User: The target is protein S100-A4 from Neognathae.

Target sequence: MACPLEQALAVVVATFHKYSGNEGDKYKLNKAELKELLTKELPSFSKQTSEESLQKLMSSLDCNSDSEVDFQEYVTFLACMAMMCNDFFQDLPDKMPRRK

Starting minibinder: SSSSAAQIKQQIRITKILITVAEVFKLIFKALLKELKEDLKEAKEEGDEEEAEEIEEWIEKAKIFIVILEVLIKELEEELKELKKMQ

The two are predicted to dock like this:
């Protein structure tokens, strides 16, 4: 059985390829594939992500201007997400609510 | 272009991503705050003072984090302006 961190890394990699393998260059995400990934895998984030924010995200991630997101760019996005989560985690109360 | 120019361009890209993510996180926590306030009403109606106190702590944490995100976004927007001057 893989350790939890090893499982998380495997999930990160597998999630990218699940959505990038559907159309065109199967090792990159186009805008539609990125939107589908966010909707299905990051629903809390996607729910608050406007089309304008999605376009800004796509434009920022697309460092080589090919209108697609490669694996490195995807991981950069996840790192930014993790940094935001870490800031919140550092200030958690001693005890969590029963519902969260 | 120089190695420094490539690093500034990458830093601009990362900063833009951080601003967008922080703005979405702020909206996420505002929605969470609304749900926590509803949960607090239910806990008080049920007389569950221990649960009500726990929920109040999470409400304060969410409020503080929203302020932290607002400050961070402002700082990142200023950083972005300075980075663009270096291009």
């Amino acid at each position: 059985m893989a350790c939890p961190l090893e499982q998380a890394l495997a999930v990160v990699v597998a999630t990218f390829h699940k959505y990038s393998g559907n159309e065109g260059d199967k090792y990159k995400l186009n805008k539609a594939e990125l939107k589908e990934l966010l909707t299905k895998e990051l629903p809390s984030f996607s729910k608050q992500t406007s089309e304008e924010s999605l376009q800004k995200l796509m434009s920022s991630l697309d460092c080589n201007s090919d209108s697609e997101v490669d694996f490195q760019e995807y991981v950069t996005f996840l790192a930014c997400m993790a940094m935001m989560c870490n800031d919140f985690f550092q200030d958690l109360p001693d005890k969590m609510p029963r519902r969260k | 272009s120089s190695s420094s120019a490539a690093q500034i361009k990458q830093q601009i890209r990362i900063t833009k991503i951080l601003i967008t993510v922080a703005e979405v996180f702020k909206l996420i926590f505002k929605a969470l705050l609304k749900e926590l306030k509803e949960d607090l009403k239910e806990a008080k109606e049920e007389g569950d003072e221990e649960e009500a106190e726990e929920i109040e702590e999470w409400i304060e944490k969410a409020k503080i984090f929203i302020v932290i995100l607002e400050v961070l976004i402002k700082e990142l927007e200023e950083e972005l302006k300075e980075l663009k001057k270096m291009q």

Advisor: All structures and binding effects here are computed, and none has been tested by experiment.

User: What does the binder substitution pair p.Phe29Ser/p.Glu50Asp do?

Advisor: Phe29, in the binder's first helix, rests against target Phe88, while Glu50, in its second, has no steady partner. The pair brings a predicted loss, with no reliable bound structure. Removing the aromatic contact may be responsible, but the substitutions are not separated.

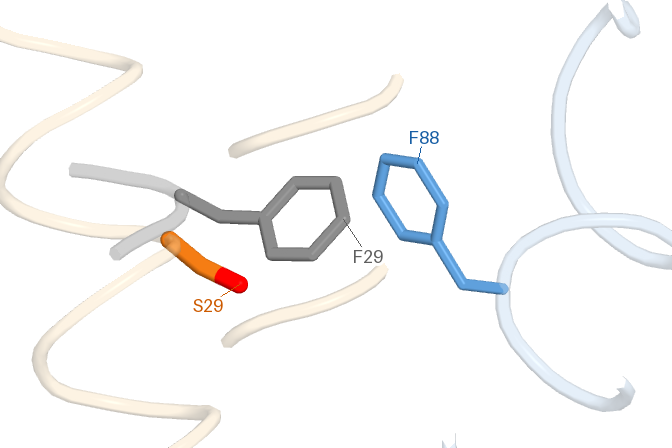
The p.Phe29Ser site beside target Phe88, with the old side chain gray, the new one orange and the target blue. Here and below, any dashes link polar atoms that lie close in one sampled model; only those that persist from model to model count as bonds in the text.

User: And p.Glu50Tyr/p.Glu57Tyr?

Advisor: Of these second-helix glutamates, only Glu57 grazes the target, at Lys95. Predicted affinity is about unchanged. Binder Tyr50 finds no steady partner and Tyr57 only brushes target Asp94 and Lys95, so neither ring seems to bury much surface.

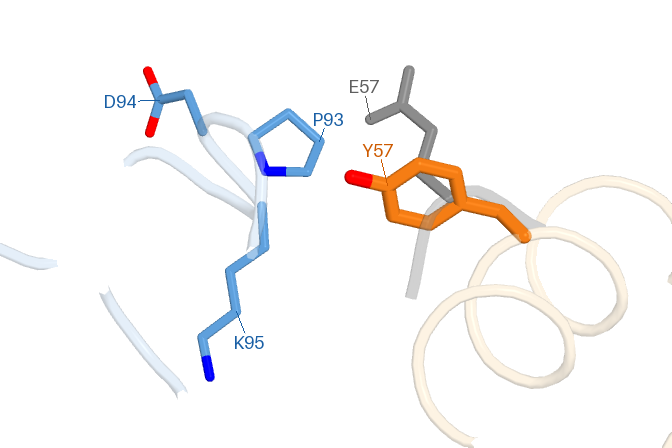
Binder p.Glu57Tyr near target Pro93, Asp94 and Lys95.

User: How does p.Leu18Tyr fare?

Advisor: Binder Leu18, in the first helix, touches target Cys80. The variant is expected to bind about equally well. Tyrosine also reaches target Met83 and Met84, but binder Ala22 loses its contact with the latter, possibly an even trade.

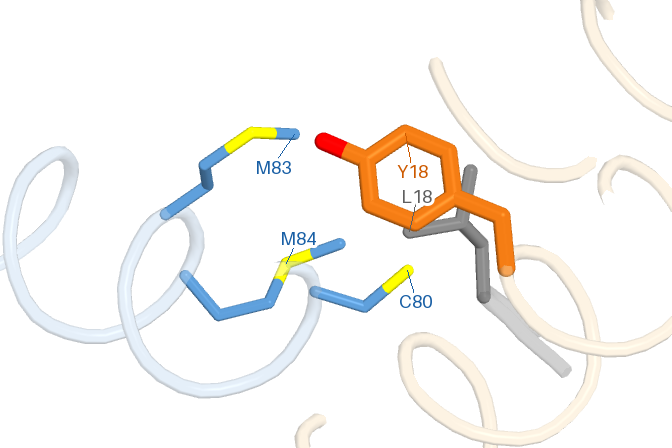
Binder p.Leu18Tyr with target Cys80, Met83 and Met84.

User: What about p.Ala31Asp?

Advisor: Ala31, in the binder's first helix, skims target Gln48. Predicted affinity holds steady. Aspartate makes the same glancing contact, suggesting an edge position where a charge can stay in water.

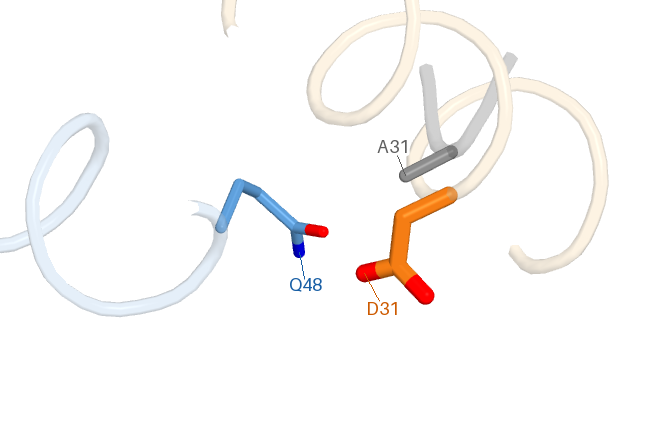
Binder p.Ala31Asp beside target Gln48.

User: What comes of p.Arg13Ile/p.Trp58Met?

Advisor: Binder Arg13, in the first helix, meets target Cys63, and Trp58, in the second, lies against target Phe88 and Pro97. This is expected to be a weaker binder. Its placement on the target is uncertain, and either substitution could be responsible.

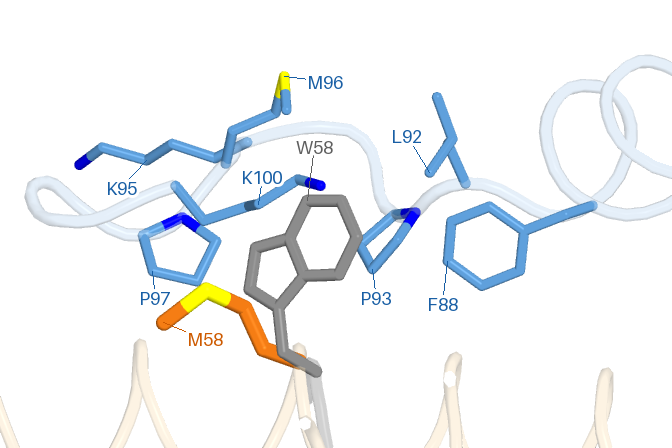
Binder p.Trp58Met, overlaid on the earlier design's pose, near target Phe88, Leu92, Pro93 and Pro97.

User: And p.Ala22Glu?

Advisor: Ala22, midway along the binder's first helix, sits against target Met84. Predicted affinity decreases, and no dependable complex emerges. A longer, charged side chain probably fits poorly against this nonpolar surface.

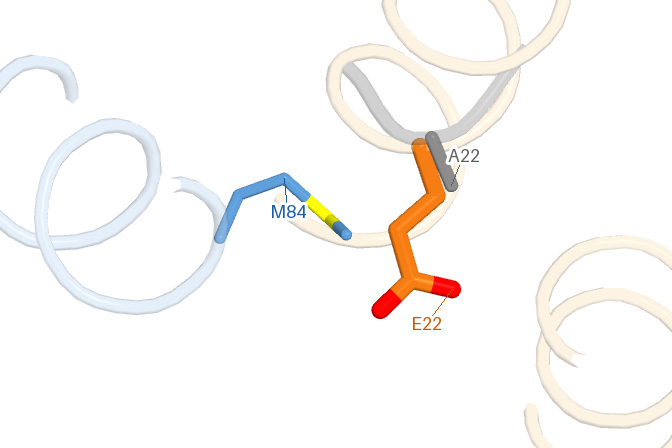
Binder p.Ala22Glu facing target Met84.

User: What happens with p.Glu57Gln?

Advisor: Binder Glu57 only just reaches target Lys95. There is no appreciable predicted change, so the starting design remains the current lead. Glutamine has no lasting target contact, which suggests, as tyrosine does, that this position contributes little.

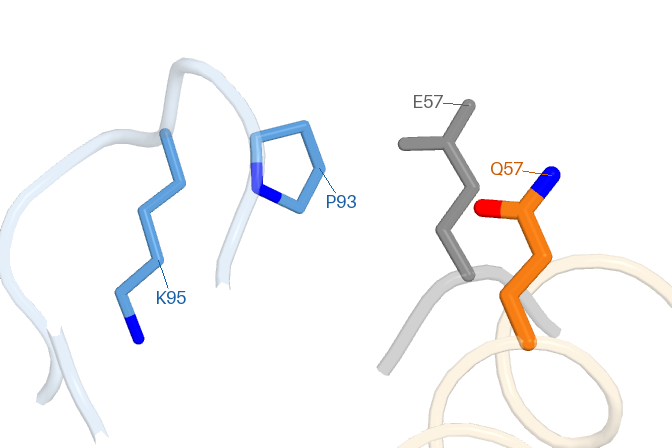
Binder p.Glu57Gln near target Pro93 and Lys95.

User: How about p.Thr20Ile?

Advisor: Thr20, in the binder's first helix, lightly touches target Ser53 and Lys56. The round yields a predicted gain, and this variant becomes the current lead. Isoleucine settles against target Lys56 and Leu57, probably because its larger, nonpolar side chain suits leucine and the hydrocarbon stem of lysine.

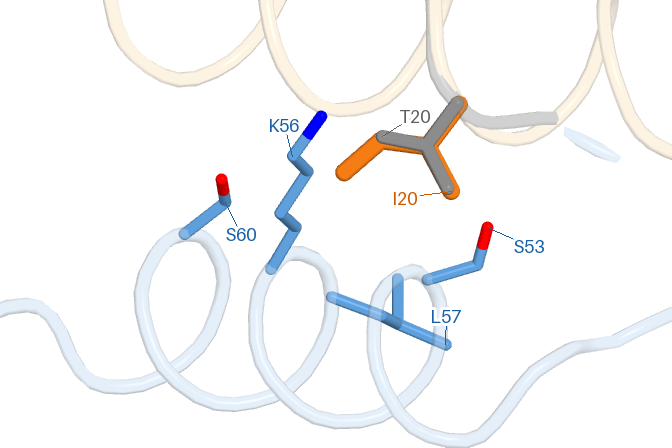
Binder p.Thr20Ile with target Ser53, Lys56, Leu57 and Ser60.

User: What does p.Ile17Trp do to that lead?

Advisor: Ile17, in the binder's first helix, nestles among target Ser60, Leu61 and Cys80. Predicted affinity decreases sharply, with no trustworthy bound arrangement. Tryptophan is hydrophobic too, but its rigid rings are likely too bulky here.

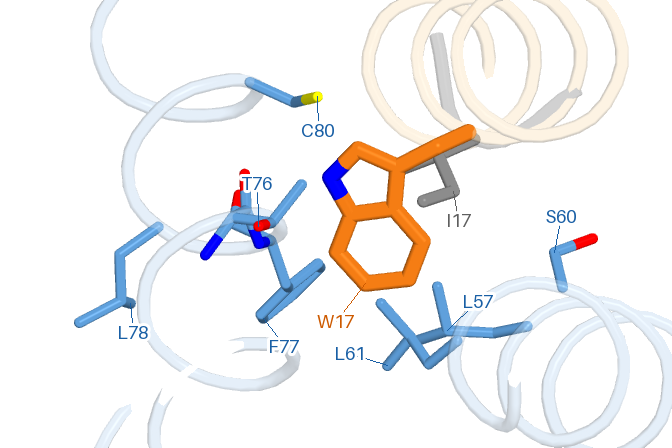
Binder p.Ile17Trp, overlaid on the earlier design's pose, among target Leu57, Ser60, Leu61, Phe77 and Cys80.

User: And p.Phe65Trp?

Advisor: Phe65, in the binder's second helix, leans on target Phe88. Expected binding is much the same, and the current lead stays. Tryptophan contacts target Leu92 instead, apparently exchanging one hydrophobic partner for another.

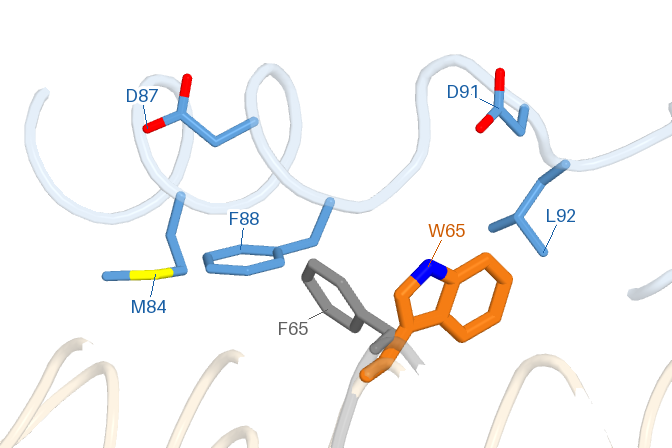
Binder p.Phe65Trp near target Phe88, Asp91 and Leu92.

User: How does p.Ala22Val compare?

Advisor: Binder Ala22 still adjoins target Met84. The result is a predicted loss, without a well-defined complex. Since both nonpolar valine and charged glutamate fall behind alanine, limited room is a plausible explanation.

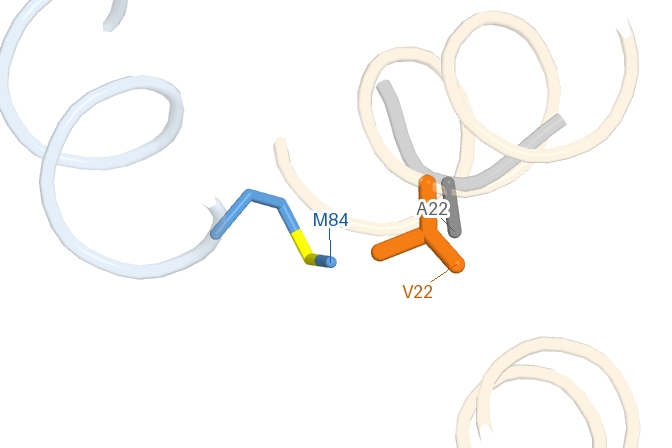
Binder p.Ala22Val beside target Met84.

User: What about p.Ile17Thr/p.Phe65Leu?

Advisor: Binder Ile17 contacts target Ser60, Leu61 and Cys80, while binder Phe65 contacts target Phe88. A weaker binder is expected, and its position is unresolved. Both substitutions reduce nonpolar surface, so either might contribute.

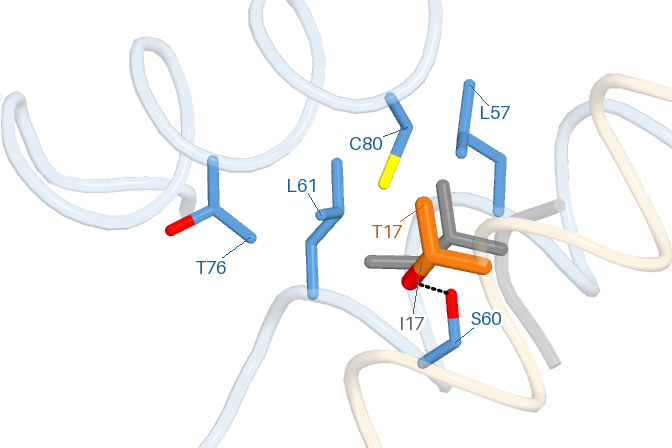
Binder p.Ile17Thr with target Leu57, Ser60, Leu61 and Cys80.

User: And p.Ile17Asn/p.Phe65Val?

Advisor: These replace the same binder residues, facing the target's Leu61 patch and Phe88 respectively. The predicted loss is large, again without a reliable structure. Burying asparagine's polar amide is probably costly, though the shorter valine may matter too.

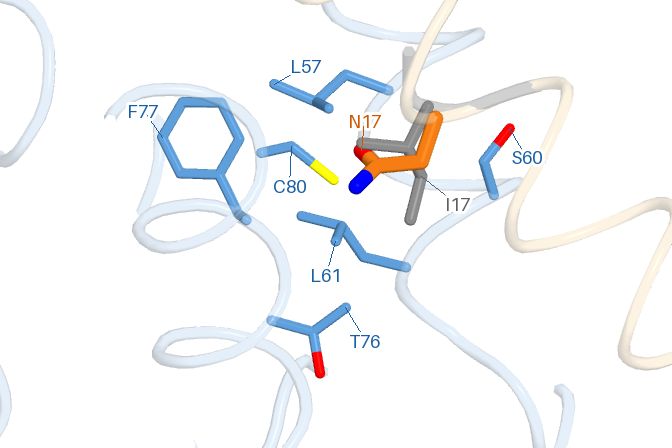
Binder p.Ile17Asn, overlaid on the earlier design's pose, near target Ser60, Leu61, Phe77 and Cys80.

User: What comes of p.Phe65Lys?

Advisor: Binder Phe65 has target Phe88 as its partner. Predicted affinity increases greatly, and Lys65 joins Ile20 in the current lead. Lysine lies along target Phe88 and Leu92, hydrogen bonds to the Phe88 backbone and forms a salt bridge with target Asp91. Binder Phe25 and Phe29 also gain contact with target Phe89. Lysine likely suits this spot by combining a nonpolar stem with a positive tip.

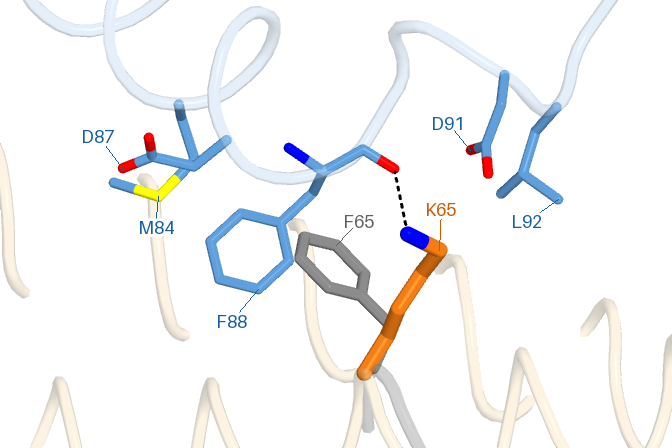
Binder p.Phe65Lys with target Asp87, Phe88, Asp91 and Leu92.

User: How does p.Ile28Met/p.Ile68Met fare?

Advisor: Binder Ile28, in the first helix, touches target Gln48, and Ile68, in the second, touches target Phe88. The variant is expected to be a stronger binder, and both substitutions carry forward. Binder Met28 spreads across target Ser44, Phe45, Gln48 and Phe89, while Met68 keeps the old partner and Lys65 loses its backbone hydrogen bond. The flexible reach of Met28 may explain the result, but neither substitution is examined alone.

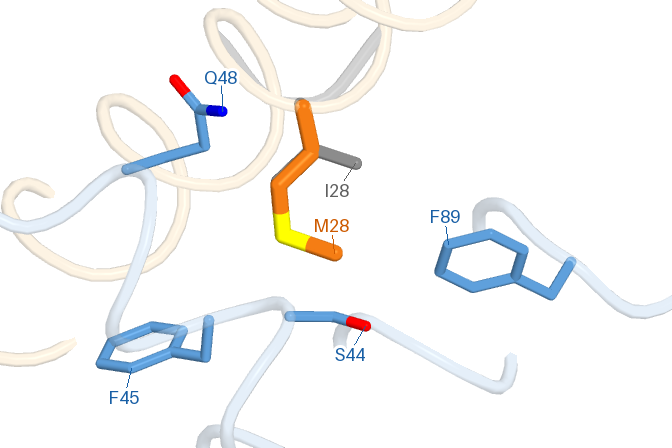
Binder p.Ile28Met among target Ser44, Phe45, Gln48 and Phe89.

User: What about p.Trp58Ile?

Advisor: Binder Trp58 now covers target loop residues Leu92, Pro93, Met96 and Pro97. Predicted affinity stays level, so the current lead keeps tryptophan. Isoleucine retains those contacts except Leu92, which binder Lys61 picks up, suggesting that a smaller hydrophobic residue suffices.

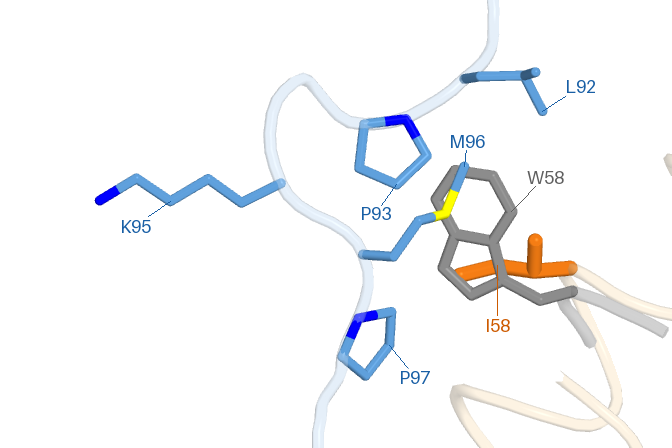
Binder p.Trp58Ile beside target Leu92, Pro93, Met96 and Pro97.

User: And p.Leu69Thr?

Advisor: Leu69, in the binder's second helix, presses against target Phe88. This round gives a predicted loss. Threonine makes no steady target contact, and binder Phe25 and Phe29 both lose target Phe89. Leucine probably helps hold this hydrophobic cluster together.

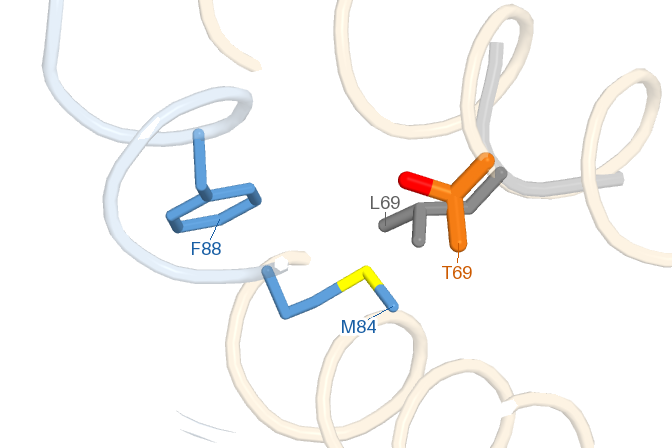
Binder p.Leu69Thr near target Met84 and Phe88.

User: What happens with p.Val21Ile?

Advisor: Val21, in the binder's first helix, is surrounded by target Phe45, Phe77, Met81 and Met84. Predicted affinity increases, making this the current lead. Isoleucine keeps those partners and adds target Cys80, so its extra carbon plausibly fills spare room in the pocket.

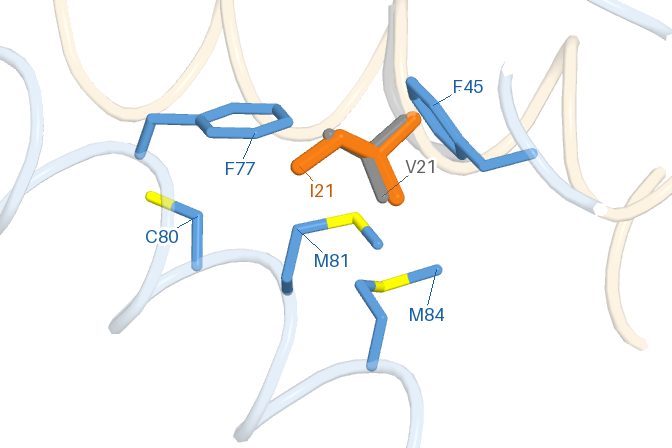
Binder p.Val21Ile among target Phe45, Phe77, Cys80, Met81 and Met84.

User: How about p.Lys65Glu?

Advisor: Binder Lys65 rests on target Phe88 and pairs with target Asp91. A much weaker binder is expected, so lysine stays. Glutamate still touches Phe88 but brings a negative charge close to Asp91, making repulsion a likely cause. Binder Asp39 and Glu46 also lose their links to target Arg98.

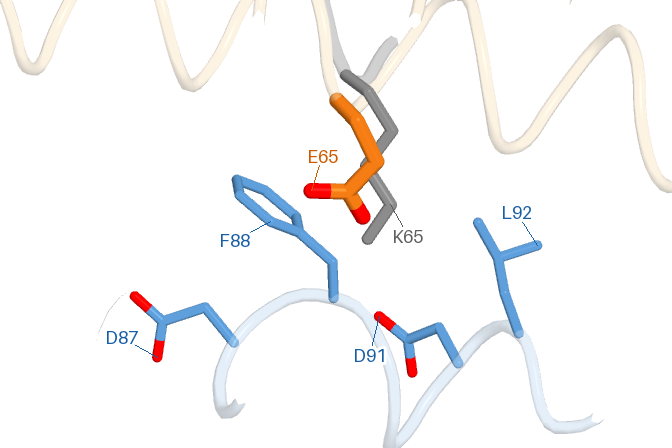
Binder p.Lys65Glu with target Asp87, Phe88, Asp91 and Leu92.

User: Which design is best overall, and what does this target want?

Advisor: The best carries p.Thr20Ile/p.Val21Ile/p.Ile28Met/p.Phe65Lys/p.Ile68Met and is expected to be a far stronger binder than the start.

Its sequence: SSSSAAQIKQQIRITKILIIIAEVFKLMFKALLKELKEDLKEAKEEGDEEEAEEIEEWIEKAKIKIVMLEVLIKELEEELKELKKMQ

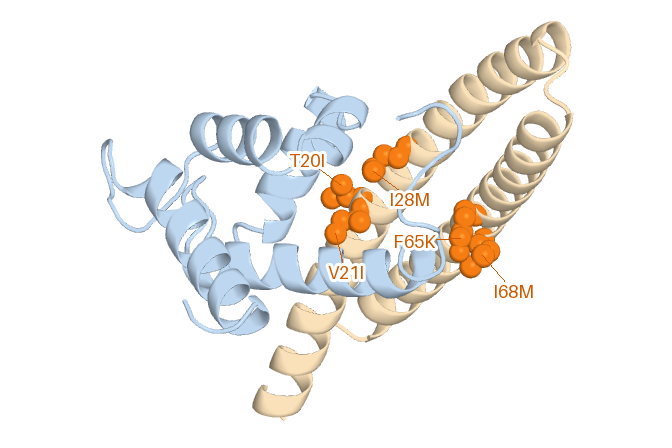
The whole final complex, with the target pale blue, the binder pale orange and side chains that differ from the start as orange spheres.

The predictions favor a closely fitted hydrophobic face on the binder's first helix. That means isoleucine at 17 against target Leu61 and Cys80, at 20 against target Lys56 and Leu57, and at 21 in the pocket around target Phe45, Phe77 and Met81, with a small alanine at 22. Binder Phe25, Phe29 and Leu69 cluster around target Phe88, and the methionines at 28 and 68 are supported only as a pair.

On the binder's second helix, they favor a positive lysine at 65 beside target Asp91, while either tryptophan or isoleucine at 58 serves against the target's loop. The substitutions tried at binder positions 18, 31 and 57 make little predicted difference. The predictions argue against a bulky ring at 17, larger residues at 22, a negative charge at 65 and a short polar residue at 69. Polar residues at 17 and 29 also look unfavorable, though that evidence comes only from paired substitutions.